Changes to a nanobody against a bacterial polymer-forming cytoskeletal protein

The target was a bacterial polymer-forming cytoskeletal protein: MRKKSYKNLSIIDRELKIEGSIKSAGKLIIKGQVNGTIEGDVVIIAKDGRVNSSATKVSSMTIGGDFQGNLSASRELIVLSTGICSGKVACKDLIVENGGILNAEVSCKTPNSLSTEKELPPFDHSELKEVEK

The starting nanobody, numbered sequentially along its chain, was: EVQVVESGGGLVQPGGSLRLSCAASGFSSDISTYYIAWYRQAPGNQHERVAIIFASGSTNYPDSVKGRFTISRDNAKNTGYLQMNSLKSEDTAVYYCARFVYDVYSGDVYQYWGQGTQVTVSS

Structure prediction before any mutation:
Amino acid sequence: MRKKSYKNLSIIDRELKIEGSIKSAGKLIIKGQVNGTIEGDVVIIAKDGRVNSSATKVSSMTIGGDFQGNLSASRELIVLSTGICSGKVACKDLIVENGGILNAEVSCKTPNSLSTEKELPPFDHSELKEVEK
Amino acid sequence: EVQVVESGGGLVQPGGSLRLSCAASGFSSDISTYYIAWYRQAPGNQHERVAIIFASGSTNYPDSVKGRFTISRDNAKNTGYLQMNSLKSEDTAVYYCARFVYDVYSGDVYQYWGQGTQVTVSS
């Protein structure tokens, strides 16, 4: 069986459905369904993932599946060619890959004066980010 | 083991050029690429994405480096590159390569960062 290992990684697998609120300090991969709110750092909606969220606040989001609702991405939002993002989006930086769909009201603004937004953590020890057998 | 290693950094005068490399190894054959991206971070600042190349070959750059930086890849060598021309003092930073990949069977997503390579632009 293939094994992966990420520090501070959470995975909502394909058959898991969550109703409620999620808070994640690390990486969160959504392959299943989430209805509710998300507060996170790095969040990835995989191709089969579906999120319906009245309030999602993250630093970085990559959408390969379906997001609907209100999204605030303080650093970046990337919509992949398989991704669909609908609703309201506030982000600092936005990329939609060719084939990706963005059906949203979008506000992308530079910081007013001093940035206090969380940043992606730099790698302090980038070896062993993956345990592979 | 999976490894992502940046190289090519160094000291250069304003107006000069550097080419950064992002070599990856240890990926299984089940891993496919969403994208390769380059980020930079100066002390006390947030990470800034300076280039991204998707599996399709499409690229994107912020205005701060557009026209000066070019991202590319060599899939046979599993290596990404960042060509940096017309360098300015404000380009001084540690540059990180990030790889976003996925397992084609499970759909699991992986993000790998290298250790960073220092680029210093000073007269």

All structures and binding effects here were computed rather than measured, so experiments might show something different.

1. Binder Val109 was changed to Trp, and the complex was predicted to hold less tightly than that of the parent, the best design so far. This CDR3 valine had rested against target Ile44, whereas the variant could not be placed reliably. The indole was probably too bulky for that spot.

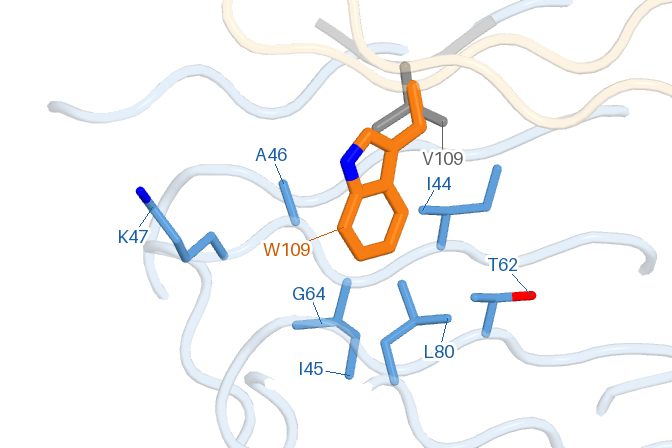
Val109 to Trp overlaid on the parent's pose, with the old side chain gray, the new one orange and target residues, including Ile44 and Ala46, blue. Dashes in these pictures mark polar contacts in a single prediction; the text follows the consensus of the predictions, so the two can differ.

2. The predicted effect of changing binder Ile52 to Thr, Asp103 to Ser and Tyr110 to Met together was weaker binding. Ile52 had packed against target Ile95 and Tyr110 against target Lys4, while Asp103 had no regular partner. No convincing complex emerged, and no single change could be blamed.

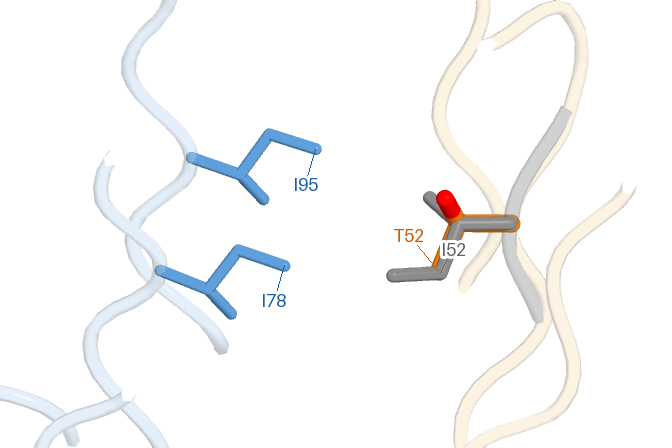
Ile52 to Thr overlaid on the parent's pose, beside target Ile78 and Ile95.

3. With binder Ser106 changed to Arg, the predicted grip loosened. The serine had grazed target Lys31, and the variant found no dependable binding position. A long, positive side chain beside that lysine may have brought both repulsion and crowding.

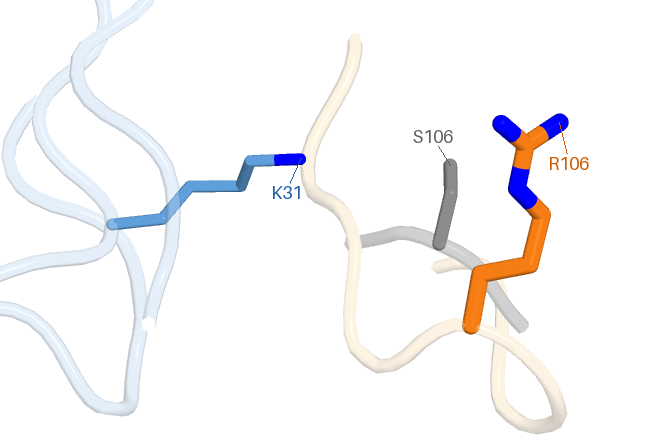
Ser106 to Arg, with target Lys31.

4. Binder Tyr34 to Thr was modeled next and appeared to leave binding about the same, so the parent stayed. The CDR1 ring had leaned on target Leu80; threonine made no lasting contact, and the binder shifted. That packing seemed dispensable.

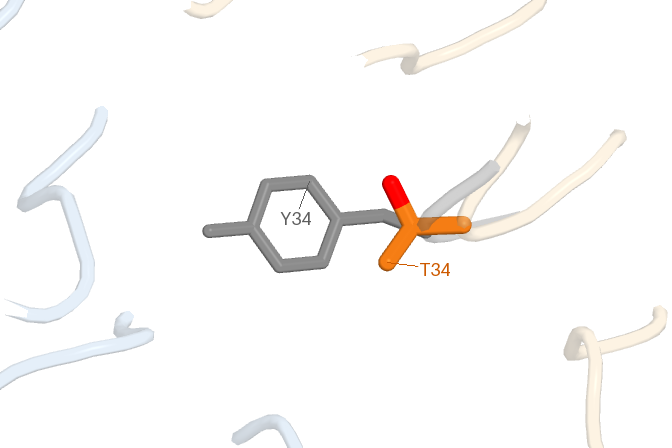
Tyr34 to Thr, with the parent overlaid on the new pose.

5. The variant with binder Tyr110 changed to Gln was predicted to bind about as tightly as the parent and was not kept. In a shifted pose, packing on target Lys4 gave way to a hydrogen bond with target Lys27, apparently an even trade.

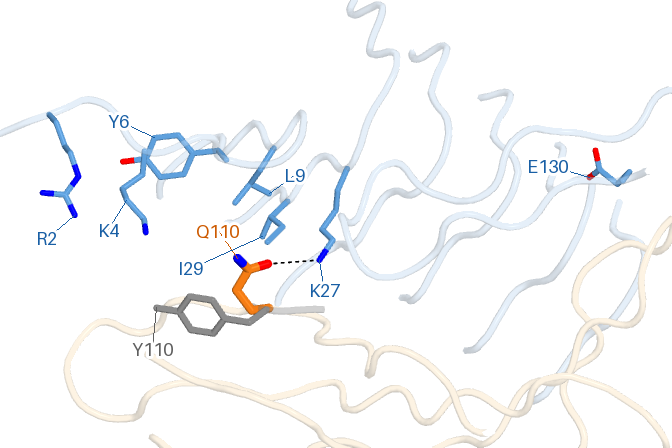
Tyr110 to Gln, with target residues including Lys4, Lys27 and Ile29.

6. Changing binder Ser28 to Thr was expected to make binding neither stronger nor weaker. The pose moved, but neither side chain engaged the target consistently from this CDR1 position, and the serine stayed.

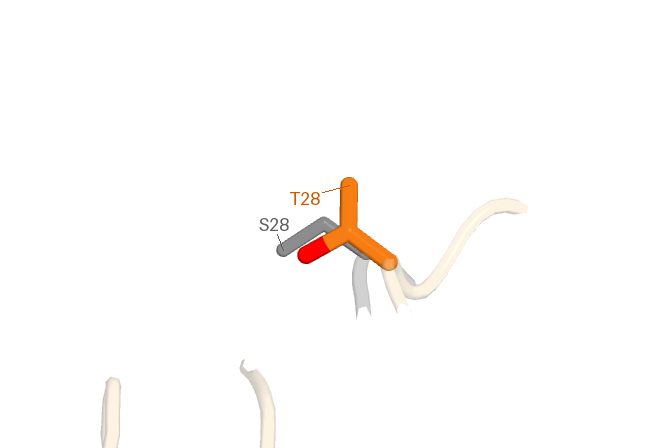
Ser28 to Thr, with the parent overlaid on the new pose.

7. With binder Phe100 changed to Leu, the predicted grip tightened greatly, and this variant became the parent. The CDR3 phenylalanine had packed against target Ile44 and Thr62, while leucine only brushed those two and Leu80. The contacts alone did not explain the gain; perhaps the smaller hydrophobic side chain let the binder settle better as it shifted.

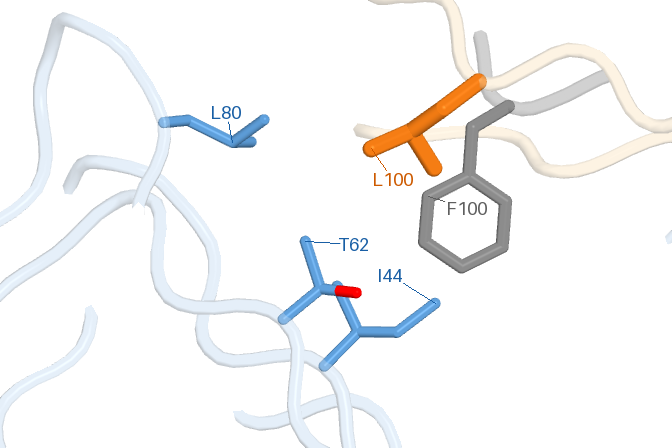
Phe100 to Leu, with target Ile44, Thr62 and Leu80.

8. Binder Gln111 to Ala, modeled on the new parent, appeared to impair binding. Glutamine had lain along target Lys27 and hydrogen-bonded to it, whereas alanine merely skimmed target Tyr6 and Ile44. The binder moved, bringing its Leu100 against target Ile44 and its Trp113 against target Lys27, but this apparently did not make up the loss.

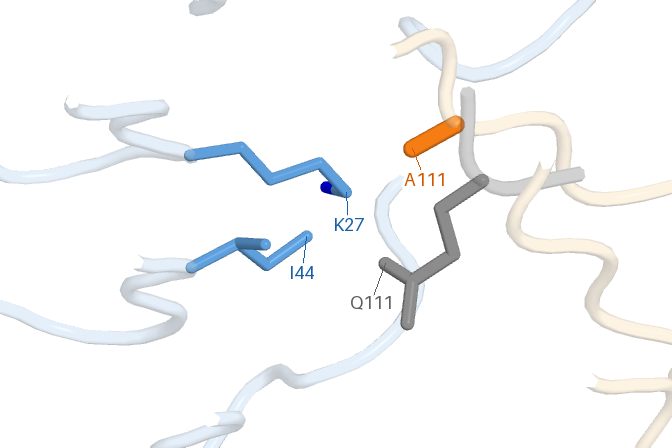
Gln111 to Ala, with target Lys27 and Ile44.

9. Binder Asp108 to Gly gave a complex predicted to be less tight than the parent's. The salt bridge to target Lys31 dwindled to a glancing contact, the pose shifted, and binder Ser106 lost its backbone hydrogen bond to target Arg14. A precisely placed carboxylate may have held this stretch of CDR3 in register.

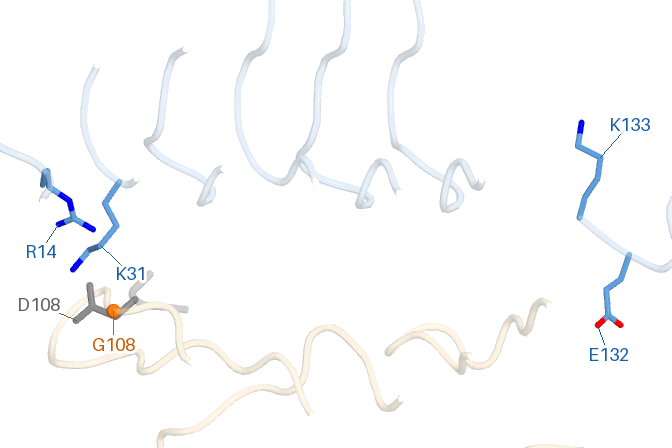
Asp108 to Gly, with target residues including Arg14 and Lys31.

10. The predicted effect of binder Asp108 to Glu was weaker binding. The salt bridge to target Lys31 survived, but the pose changed. Charge alone therefore seemed insufficient, and the shorter reach of aspartate probably suited the spacing better.

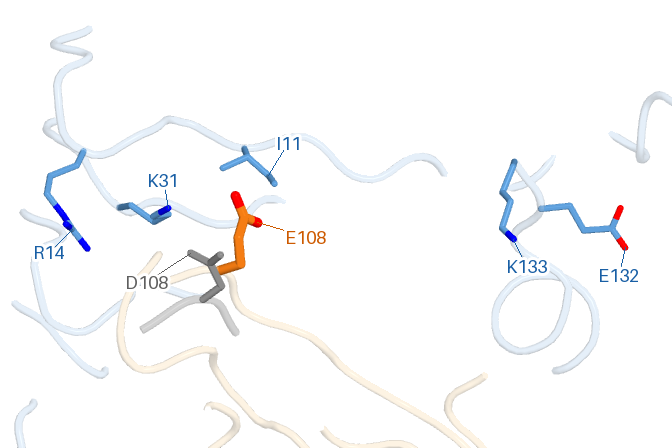
Asp108 to Glu, with target residues including Ile11, Arg14 and Lys31.

11. When binder Ala55 was changed to Pro, Leu100 to Arg and Gln111 to Arg, the predicted grip loosened sharply. In the parent, Ala55 had grazed target Glu97, Leu100 had lightly met target Ile44, Thr62 and Leu80, and Gln111 had hydrogen-bonded to target Lys27. The variant had no trustworthy pose. Charge on a largely hydrophobic patch, repulsion from the lysine and a constrained CDR2 backbone were all plausible causes that this step could not separate.

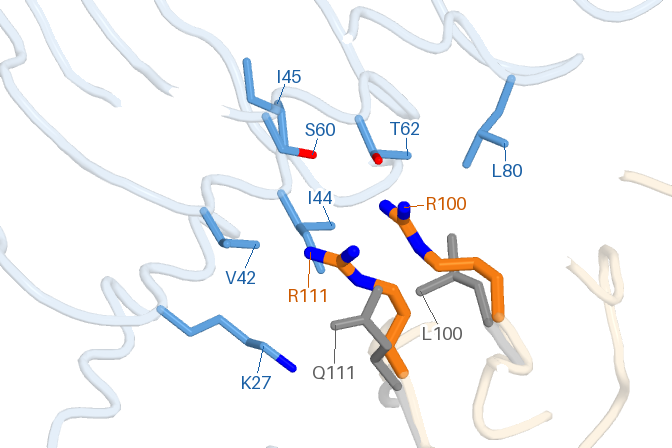
Gln111 to Arg and Leu100 to Arg overlaid on the parent's pose, with target residues including Lys27, Ile44 and Thr62.

12. Binder Tyr102 to Glu was modeled and appeared to enhance binding, so it was carried forward. The tyrosine had lacked a steady partner, but glutamate formed a salt bridge with target Lys47. As the pose adjusted, binder Leu100 packed against target Ile44 and binder Gln111 lost a hydrogen bond to target Lys27. The gains presumably outweighed that loss.

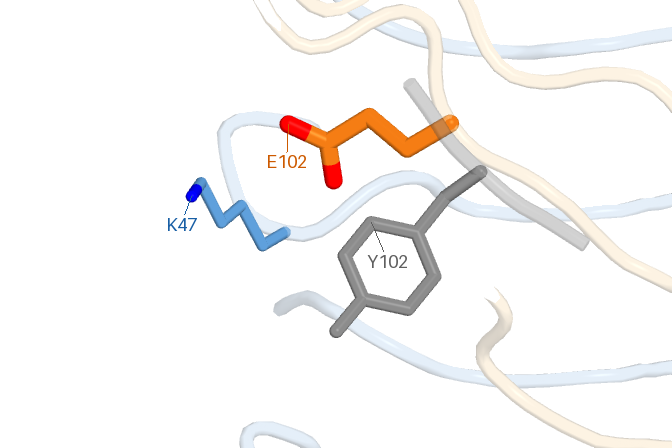
Tyr102 to Glu, with target Lys47.

13. The variant combining binder Tyr34 to Leu, Gly107 to Ala and Tyr110 to Gln was predicted to bind more tightly than the parent, and replaced it. Leu34 touched target Leu80 more lightly than tyrosine had. Ala107 kept faint contacts with target Arg14 and Lys31 and added Lys47 and Asp48, while Gln110 brushed target Leu9 and Lys27 as well as the earlier Ile29. With such light contacts and a shifted pose, no one change could take the credit.

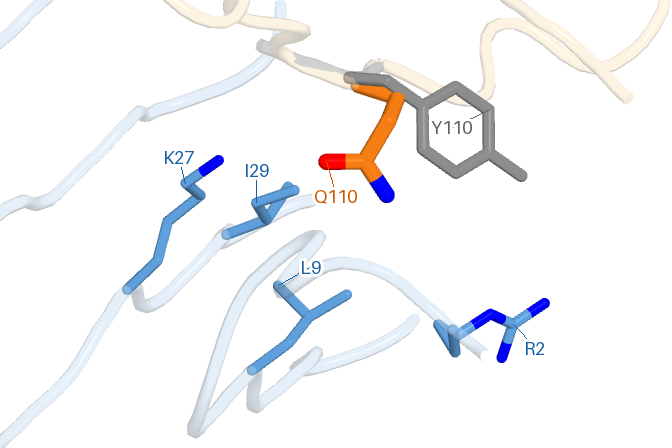
Tyr110 to Gln, with target Arg2, Leu9, Lys27 and Ile29.

14. The expected effect of binder Phe54 to Thr was much weaker binding. The CDR2 ring had spanned target Ile78, Leu80, Ile95 and Glu97; threonine kept only Glu97, adding a hydrogen bond to it. The binder shifted, and its Arg49 stopped packing on target Ile95. Binder Leu34 and Ile52 gained packing on target Leu80 and Ile78, respectively, and binder Asp108 formed a salt bridge with target Arg14. These apparently could not replace the ring's hydrophobic coverage.

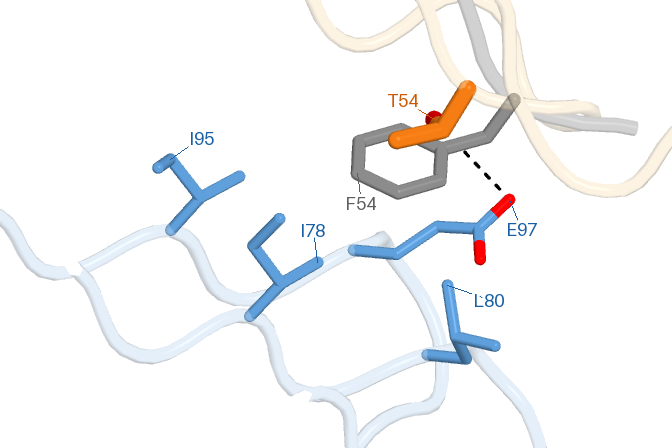
Phe54 to Thr, with target Ile78, Leu80, Ile95 and Glu97.

15. With binder Phe54 changed to Asp, Ser56 to Pro and Ser58 to Glu, the computed grip loosened greatly. No credible pose remained. The ring covering the hydrophobic patch was gone, and proline could not donate the hydrogen bonds that Ser56 had made with target Glu97. Ser58 had grazed target Glu97 and Asn98, so both new carboxylates may also have faced repulsion from that glutamate. The individual costs were unresolved.

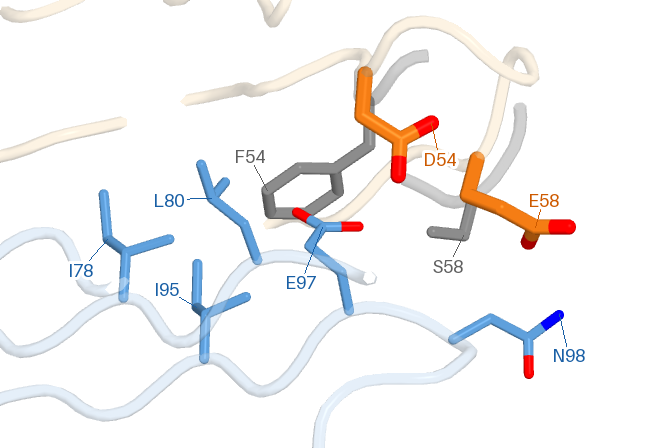
Phe54 to Asp and Ser58 to Glu, with target Ile78, Leu80, Ile95, Glu97 and Asn98.

16. Binder Ala55 to Asn, when modeled, appeared to leave binding essentially unaffected, and the parent was retained. Both side chains only skirted target Glu97. Binder Ser56 lost a hydrogen bond to that residue, at no evident net cost.

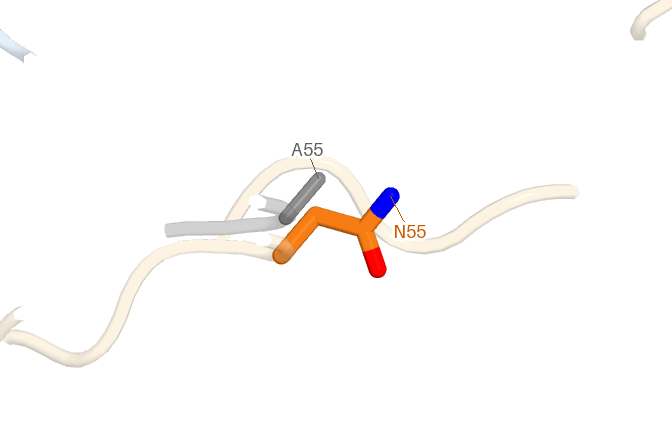
Ala55 to Asn in the binder.

The best design came from step 13 and was predicted to bind far better than the start. It carried Tyr34 to Leu, Phe100 to Leu, Tyr102 to Glu, Gly107 to Ala and Tyr110 to Gln: EVQVVESGGGLVQPGGSLRLSCAASGFSSDISTLYIAWYRQAPGNQHERVAIIFASGSTNYPDSVKGRFTISRDNAKNTGYLQMNSLKSEDTAVYYCARLVEDVYSADVQQYWGQGTQVTVSS

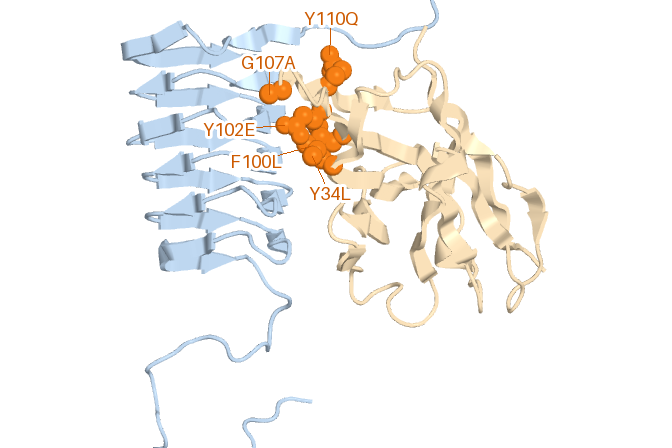
The final complex, with the target pale blue, the binder pale orange and the changed side chains as orange spheres.

The predictions favored hydrophobic cover for the target's strands: an aromatic ring at binder position 54 over target Ile78, Leu80 and Ile95, and leucine in place of phenylalanine at binder position 100 against target Ile44. In the confidently modeled final interface, binder Tyr39 hydrogen-bonded to target Glu76, binder Arg49 paired with target Glu76 and Asp93, binder Ser56 hydrogen-bonded to target Glu97, and binder Asn60 lay against target Ile95, although none of these four was changed alone.

In CDR3, the predictions favored acidic and polar partners for the target's basic residues: binder Glu102 for target Lys47, Asp108 for Lys31, Gln111 for Lys27, and a backbone hydrogen bond between Ser106 and Arg14. On the binder, they argued against a small polar residue at 54, arginine at 106, removing or lengthening the acid at 108, tryptophan in place of the compact valine at 109, and trimming the glutamine at 111 to alanine.